Proline is the signature residue of this site, recurring along the loops that lie beside a few strands of the target, an HTH hxlR-type domain-containing protein from the Terrabacteria group. The binder is a helical minibinder of 67 residues.

Target sequence: MLRRTYEQEHCSIAASLEILGDRWTLLILREACRGATRFADFQSRLGLARTVLSERLSRLTADGLFDRRRYQDQPERFEYVLTQQGRDVWPILNALMVWGDRHVMAGNPPYLILHRDCGGHIDDRRRCEACGREVDVTDVRRVPGPGAPVPPAAG

Starting binder: NLPKLTKLQRETLLEAMKQNAKWIIFLSKKIADKKSKGEKVDPEDITLLKFTKKSLSKMMIKLKERQ

Here is the predicted structure of the unmutated complex.
Amino acid sequence: MLRRTYEQEHCSIAASLEILGDRWTLLILREACRGATRFADFQSRLGLARTVLSERLSRLTADGLFDRRRYQDQPERFEYVLTQQGRDVWPILNALMVWGDRHVMAGNPPYLILHRDCGGHIDDRRRCEACGREVDVTDVRRVPGPGAPVPPAAG
Amino acid sequence: NLPKLTKLQRETLLEAMKQNAKWIIFLSKKIADKKSKGEKVDPEDITLLKFTKKSLSKMMIKLKERQ
């Protein structure tokens, strides 16, 4: 049976799934949000077969989520840099993490997202709970949460 | 009227509570050690401690309400 196209559903979420509705796509974008830019970075972090990763990065570039930029001339080397359209996926990834922390991790998150400047916790509306500022992906860092192993007690 | 926790759910919750308690002890000691040395306390440690205490409190409420 032929797959129904999302264009026929006239739904923004359905249309977005044509671009984002693959497990590896969201994980690639997660690693890009964490600073991955080079093919080898994505490959080592995700463990994807070379052909799968190449196809996904090419598709995401064609869809406007990455710019493929030359960063070295001899030999010619390229990186994949998130566009603003690509960075706009970070709020979706953050919402998915919040949902997963609550419903999959039983409310015991293995990681927290904190504001780089003040160390405050970032809420589900991307606002720092300490200083009240809205944050973008570049304003935060990930740290171990209470669902992660406790460091050794010995001093 | 929330459903009663199964035995497995109760054991999982108790283990998570133990984990949170260990984090609270670790962070409290780390913060106290910094203060005793006159060093600036890391704001991230304060945030994690506050979050973990709140998380443990929520777990205690869940355990009590779903006995």

All structures and binding changes here are computed, and none is measured in the lab. Each design mutates the working design, the best one so far, and is compared with it.

## Design 1: position 52

Is the p.Thr52Asn variant predicted to bind more strongly than the working design? No, more weakly. Thr52, on the binder's second helix, rests against target Pro146. With asparagine the model finds no reliable placement, perhaps because a polar amide suits the proline ring less than threonine's methyl group does.

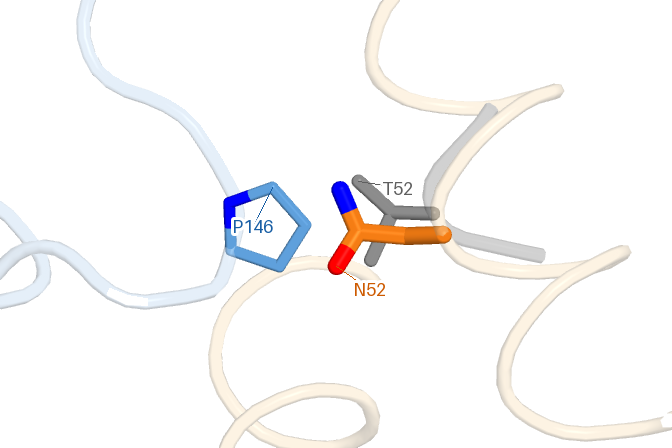
The p.Thr52Asn mutation by target Pro146, with the old side chain gray, the new one orange and target residues blue. Each close-up shows one of several predicted models, with close polar atoms joined by dashes; a bond that most other predictions lack is treated as absent in the text.

## Design 2: position 26

What happens to predicted affinity when p.Phe26Leu is introduced? It holds steady. Phe26, on the first helix, lies against target Val150 and Pro151. Leucine keeps only Pro151, and binder Trp23 loses target Pro149, but binder Lys22 picks up Val150, possibly compensating.

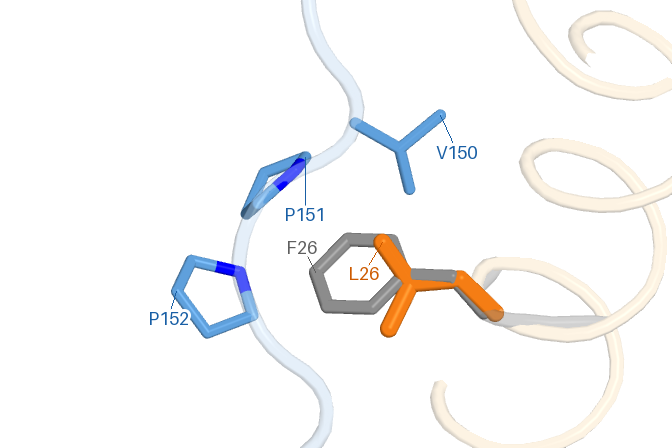
The p.Phe26Leu mutation near target Val150, Pro151 and Pro152.

## Design 3: position 23

Assume p.Trp23Glu is introduced. Is binding predicted to drop? Yes, sharply. The first helix's Trp23 nestles against target Pro146, Pro149, Val150 and Pro151, and hydrogen-bonds to the backbone of Pro146 and Ala148. The variant cannot be placed with confidence, probably because charged glutamate is no substitute for a broad ring among nonpolar residues.

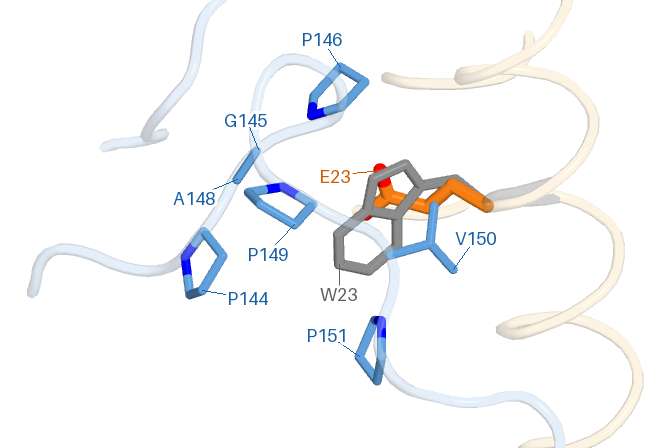
The p.Trp23Glu variant laid onto the earlier pose, by target Pro146, Ala148 and Pro151.

## Design 4: positions 26 and 47

Is p.Phe26Thr + p.Thr47Asp expected to bind more tightly than the working design? No, far more weakly. Phe26 covers target Val150 and Pro151, while Thr47, on the second helix, hydrogen-bonds to target Gly119's backbone and touches Gly120 and His121. The variant has no dependable pose, and the blame cannot be divided between the mutations.

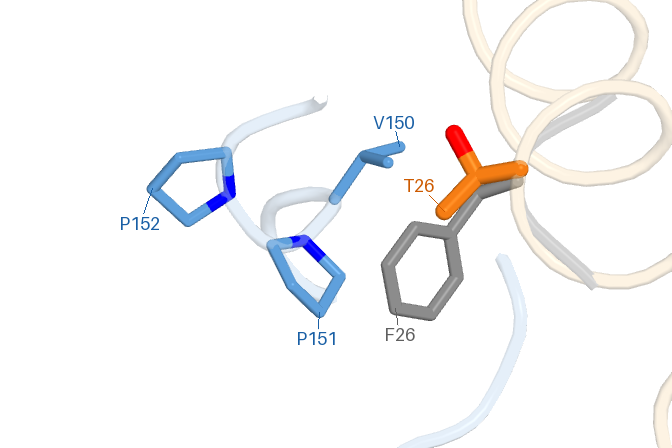
The p.Phe26Thr mutation, with the variant laid onto the earlier pose, near target Val150 and Pro151.

## Design 5: position 20

What does p.Asn20Asp do to modelled affinity? Affinity falls. Asn20, on the first helix, hydrogen-bonds to target Asn108, whereas the aspartate variant's placement is uncertain. The side chains are similar in shape, so the new negative charge may be the problem.

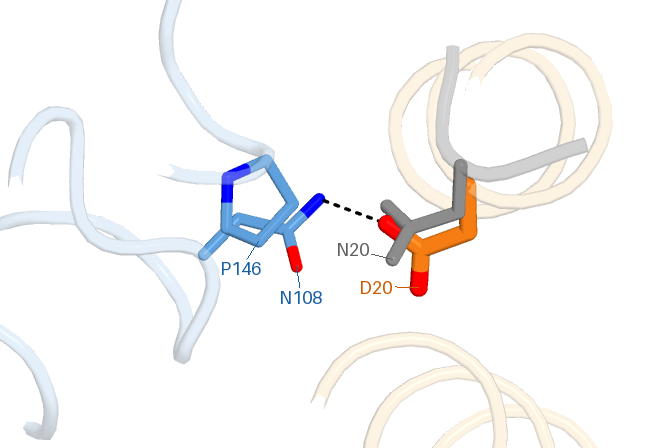
The p.Asn20Asp mutation beside target Asn108 and Pro146.

## Design 6: position 51

Suppose the binder carries p.Phe51Met. Is binding predicted to drop? Yes, it is. Phe51, on the second helix, sits among target Pro109, Leu112, His121 and Pro146. Methionine keeps Leu112 and His121 but loses the prolines, suggesting that a flexible chain fills this space less well than a broad ring.

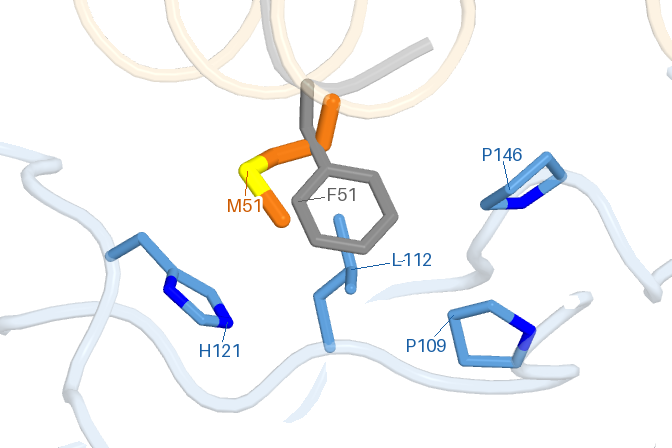
The p.Phe51Met mutation among target Pro109, Leu112, His121 and Pro146.

## Design 7: positions 20 and 44

Is p.Asn20Val + p.Glu44Asp a stronger binder in the model? No, an equivalent one. Valine gives up the hydrogen bond to target Asn108 and only grazes it and Pro146, so that bond seems dispensable. On the second helix, Asp44 keeps glutamate's salt bridge to target Arg141 and its contact with Leu114, though it no longer packs against the arginine. Binder Thr47 slips off target His121.

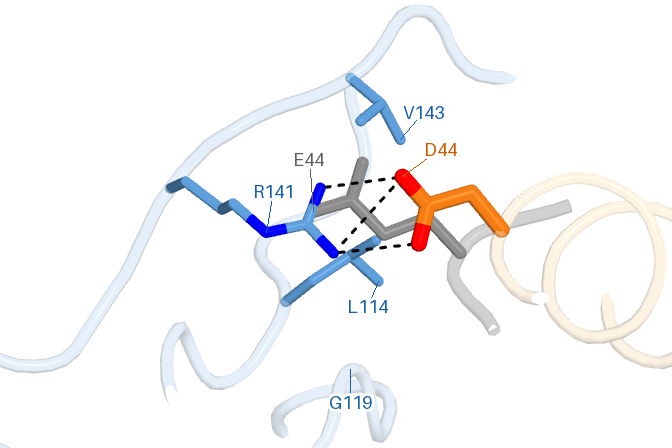
The p.Glu44Asp mutation near target Leu114 and Arg141.

## Design 8: position 26

How does predicted affinity respond to p.Phe26Val? It stays about the same. Valine leaves target Val150 and Pro151 for Ala153, while binder Gln19 and Lys22 take up Val150. Neighbors again appear to cover for a smaller side chain.

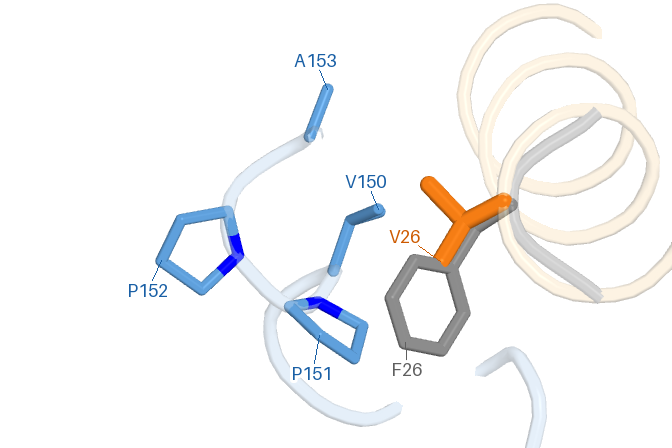
The p.Phe26Val mutation near target Val150, Pro151 and Ala153.

## Design 9: positions 19 and 23

Assume p.Gln19Ala + p.Trp23Glu is introduced. Is binding expected to drop? Yes, steeply. Alanine cannot make the side-chain hydrogen bond that Gln19, on the first helix, offers to target Ala148's backbone, and tryptophan's ring is gone too. No trustworthy pose emerges. Since p.Trp23Glu alone brings a large predicted loss, this says little about Gln19.

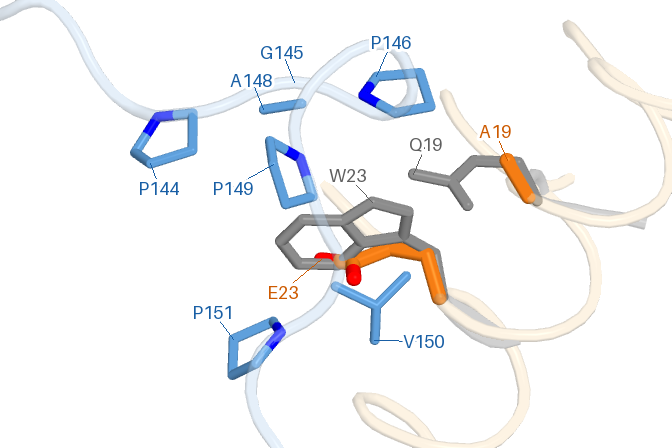
The p.Gln19Ala + p.Trp23Glu variant laid onto the earlier pose, by target Pro146, Ala148 and Val150.

## Design 10: position 26

Is the p.Phe26Trp variant predicted to outdo the working design? No, they are about equal. Tryptophan keeps target Val150 and Pro151 and adds a hydrogen bond to Pro151's backbone. The contacts do not explain why that brings no gain.

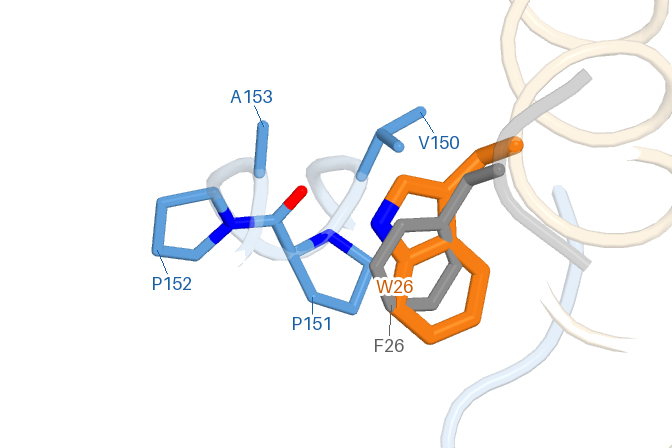
The p.Phe26Trp mutation against target Val150 and Pro151.

## Design 11: positions 19 and 47

What happens to computed affinity with p.Gln19Leu + p.Thr47Asp? It holds level, though the binder adopts a different pose. Leu19 trades the hydrogen bond to target Ala148 for nonpolar contact with Ala148 and Val150. Asp47 exchanges threonine's hold on target Gly119, Gly120 and His121 for salt bridges to Arg116 and Arg141. Gains and losses may cancel.

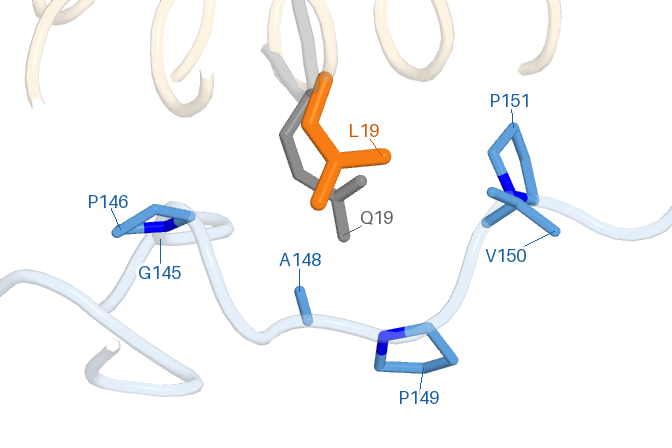
The p.Gln19Leu mutation, with the old binder laid onto the new pose, near target Ala148 and Val150.

## Design 12: positions 43 and 48

Suppose p.Pro43Asn + p.Leu48Val is introduced. Is binding predicted to drop? No, it is predicted to rise. On the second helix, Pro43 only brushes target Cys118 and Gly119, whereas asparagine hydrogen-bonds to Cys118's backbone. The smaller Val48 keeps leucine's contact with target Leu112 and releases Gly145. Either mutation could be responsible, and both enter the working design.

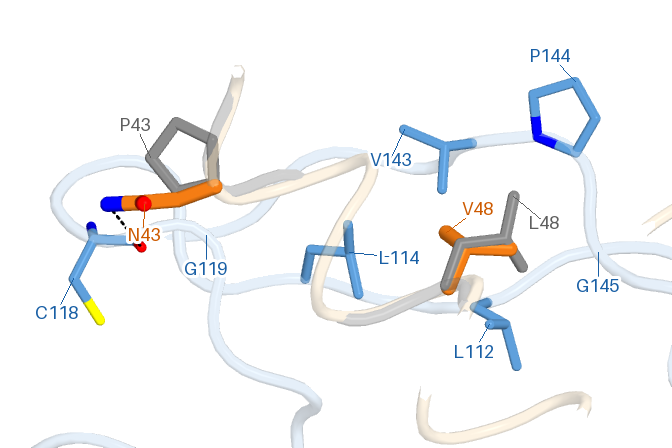
The p.Pro43Asn + p.Leu48Val mutations near target Leu112, Cys118, Gly119 and Gly145.

## Design 13: position 55

Is the p.Ser55Asn variant a stronger predicted binder? Yes, stronger. Ser55, on the second helix, scarcely reaches target Gly107 and Asn108. The longer asparagine hydrogen-bonds to Gly107's backbone, plausibly securing this loop. Binder Ala16 and Asn20 gain contact with target Asn108 and Pro146 respectively, and Trp23 bonds to Gly145's backbone, although Asn43 loses its bond to Cys118. Asn55 is carried forward.

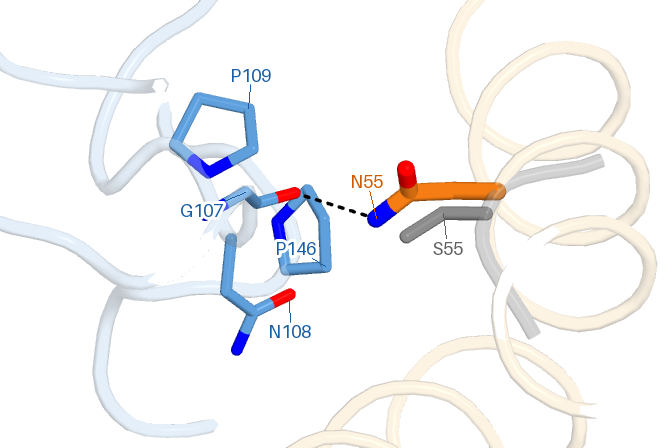
The p.Ser55Asn mutation beside target Gly107 and Asn108.

## Design 14: position 47

What becomes of predicted affinity when p.Thr47Asp is introduced alone? It falls. Aspartate forms a salt bridge with target Arg141 and still touches Gly119, but loses the backbone hydrogen bond and the contacts with Gly120 and His121. Binder Glu44 shifts its packing from target Leu114 and Arg141 to Val143. In this pose, the extra salt bridge apparently fails to repay the lost fit.

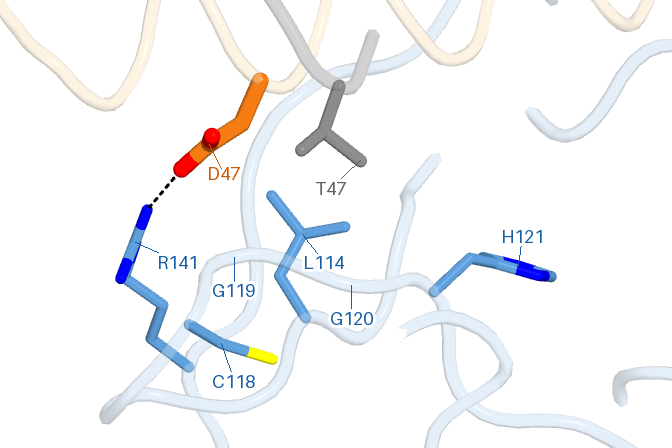
The p.Thr47Asp mutation near target Gly119, Gly120, His121 and Arg141.

## Design 15: position 26

Assume p.Phe26Asn is introduced. Is binding predicted to drop? No, it should stay level. Asparagine leaves target Val150 and Pro151, hydrogen-bonds to Pro152's backbone and touches Pro152 and Ala154. Binder Trp23 and Leu27 also meet Pro152 and Gln19 bonds to Pro146, while Trp23 loses Pro149 and its bonds to Gly145 and Ala148. The target's tail seems able to rearrange around different side chains.

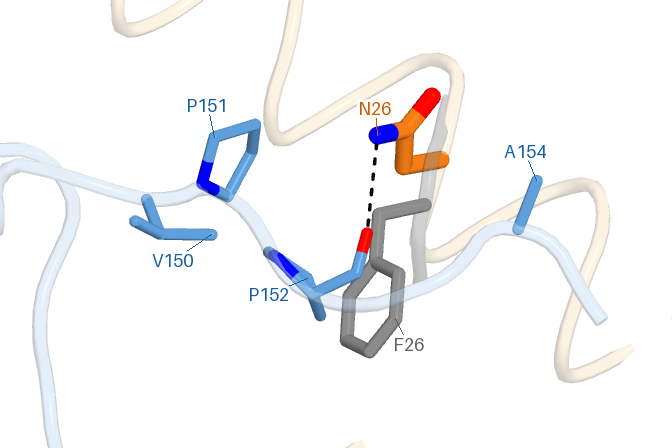
The p.Phe26Asn mutation near target Pro151, Pro152 and Ala154.

## Design 16: positions 44 and 51

Is p.Glu44Asp + p.Phe51Tyr predicted to bind more strongly than the working design? Yes, it is. Asp44 retains target Leu114 and the Arg141 salt bridge, and Tyr51 retains Pro109, Leu112, His121 and Pro146. Elsewhere, binder Ala16 swaps packing on target Asn108 for a backbone hydrogen bond, Gln19 bonds to Pro146's backbone and Met59 meets Gly107, while Asn20 leaves Pro146 and Thr47 leaves Gly120. The gain may come from this resettling, but neither mutation can be credited alone. Both are kept.

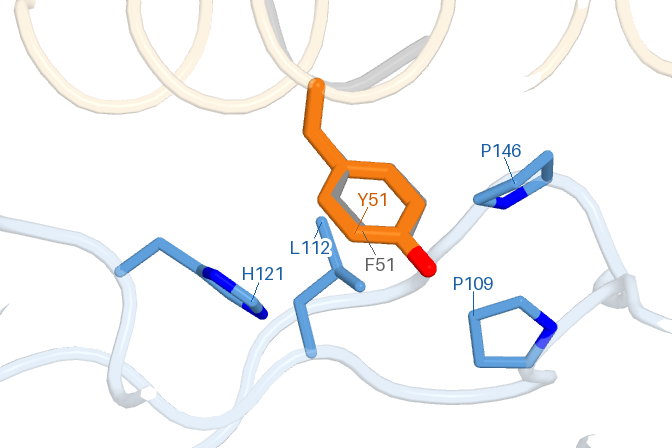
The p.Phe51Tyr mutation among target Pro109, Leu112, His121 and Pro146.

## Design 17: positions 16 and 51

What happens to modelled affinity with p.Ala16Val + p.Tyr51His? It falls a long way. On the first helix, Val16 leans on target Asn108 without alanine's backbone hydrogen bond. The smaller, more polar His51 keeps only target Leu112, losing Pro109, His121 and Pro146. That echoes methionine's loss of the prolines, though valine may share the blame.

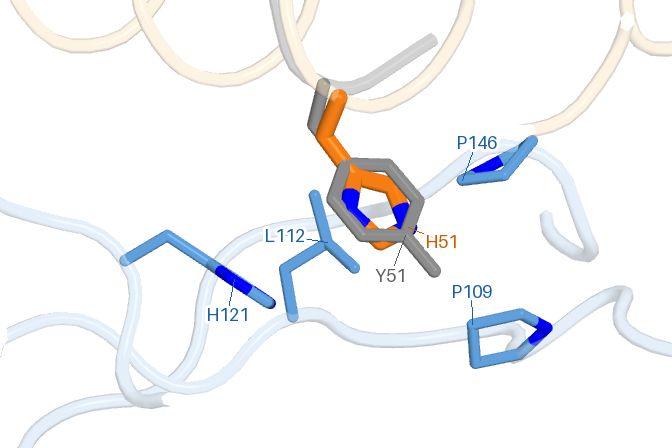
The p.Tyr51His mutation among target Pro109, Leu112, His121 and Pro146.

## What the target wants

Design 16 is the best overall, with a confidently modelled interface and far stronger predicted binding than the start. It carries p.Pro43Asn + p.Glu44Asp + p.Leu48Val + p.Phe51Tyr + p.Ser55Asn.

Final binder: NLPKLTKLQRETLLEAMKQNAKWIIFLSKKIADKKSKGEKVDNDDITVLKYTKKNLSKMMIKLKERQ

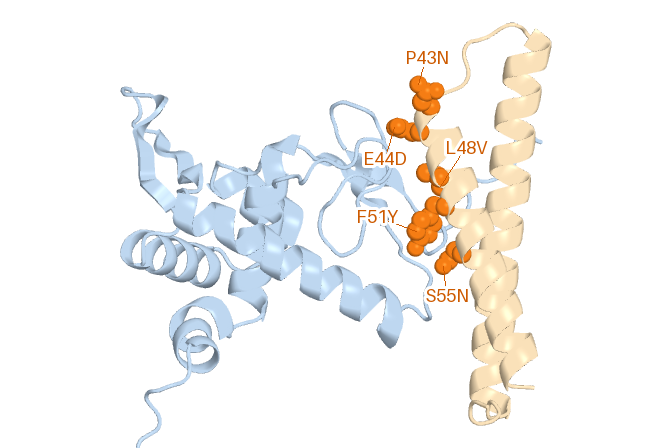
The final complex, with the target pale blue, the binder pale orange and side chains that differ from the start as orange spheres.

The predictions favor two aromatic anchors on the binder: tryptophan at 23 along the target's proline-rich tail, and tyrosine or phenylalanine at 51 among target Pro109, Leu112, His121 and Pro146. Around them, they favor asparagine at 55 and threonine at 47 for hydrogen bonds to loop backbone, and threonine at 52. An acid at 44 pairs with target Arg141, and a nonpolar residue at 48 meets Leu112. Asparagine at 43 is favored only as tested, together with valine at 48. Position 26 accepts varied single substitutions without predicted gain.

The predictions argue against glutamate at 23, aspartate at 20, a lone change to aspartate at 47, asparagine at 52, and side chains at 51 that lose touch with the prolines.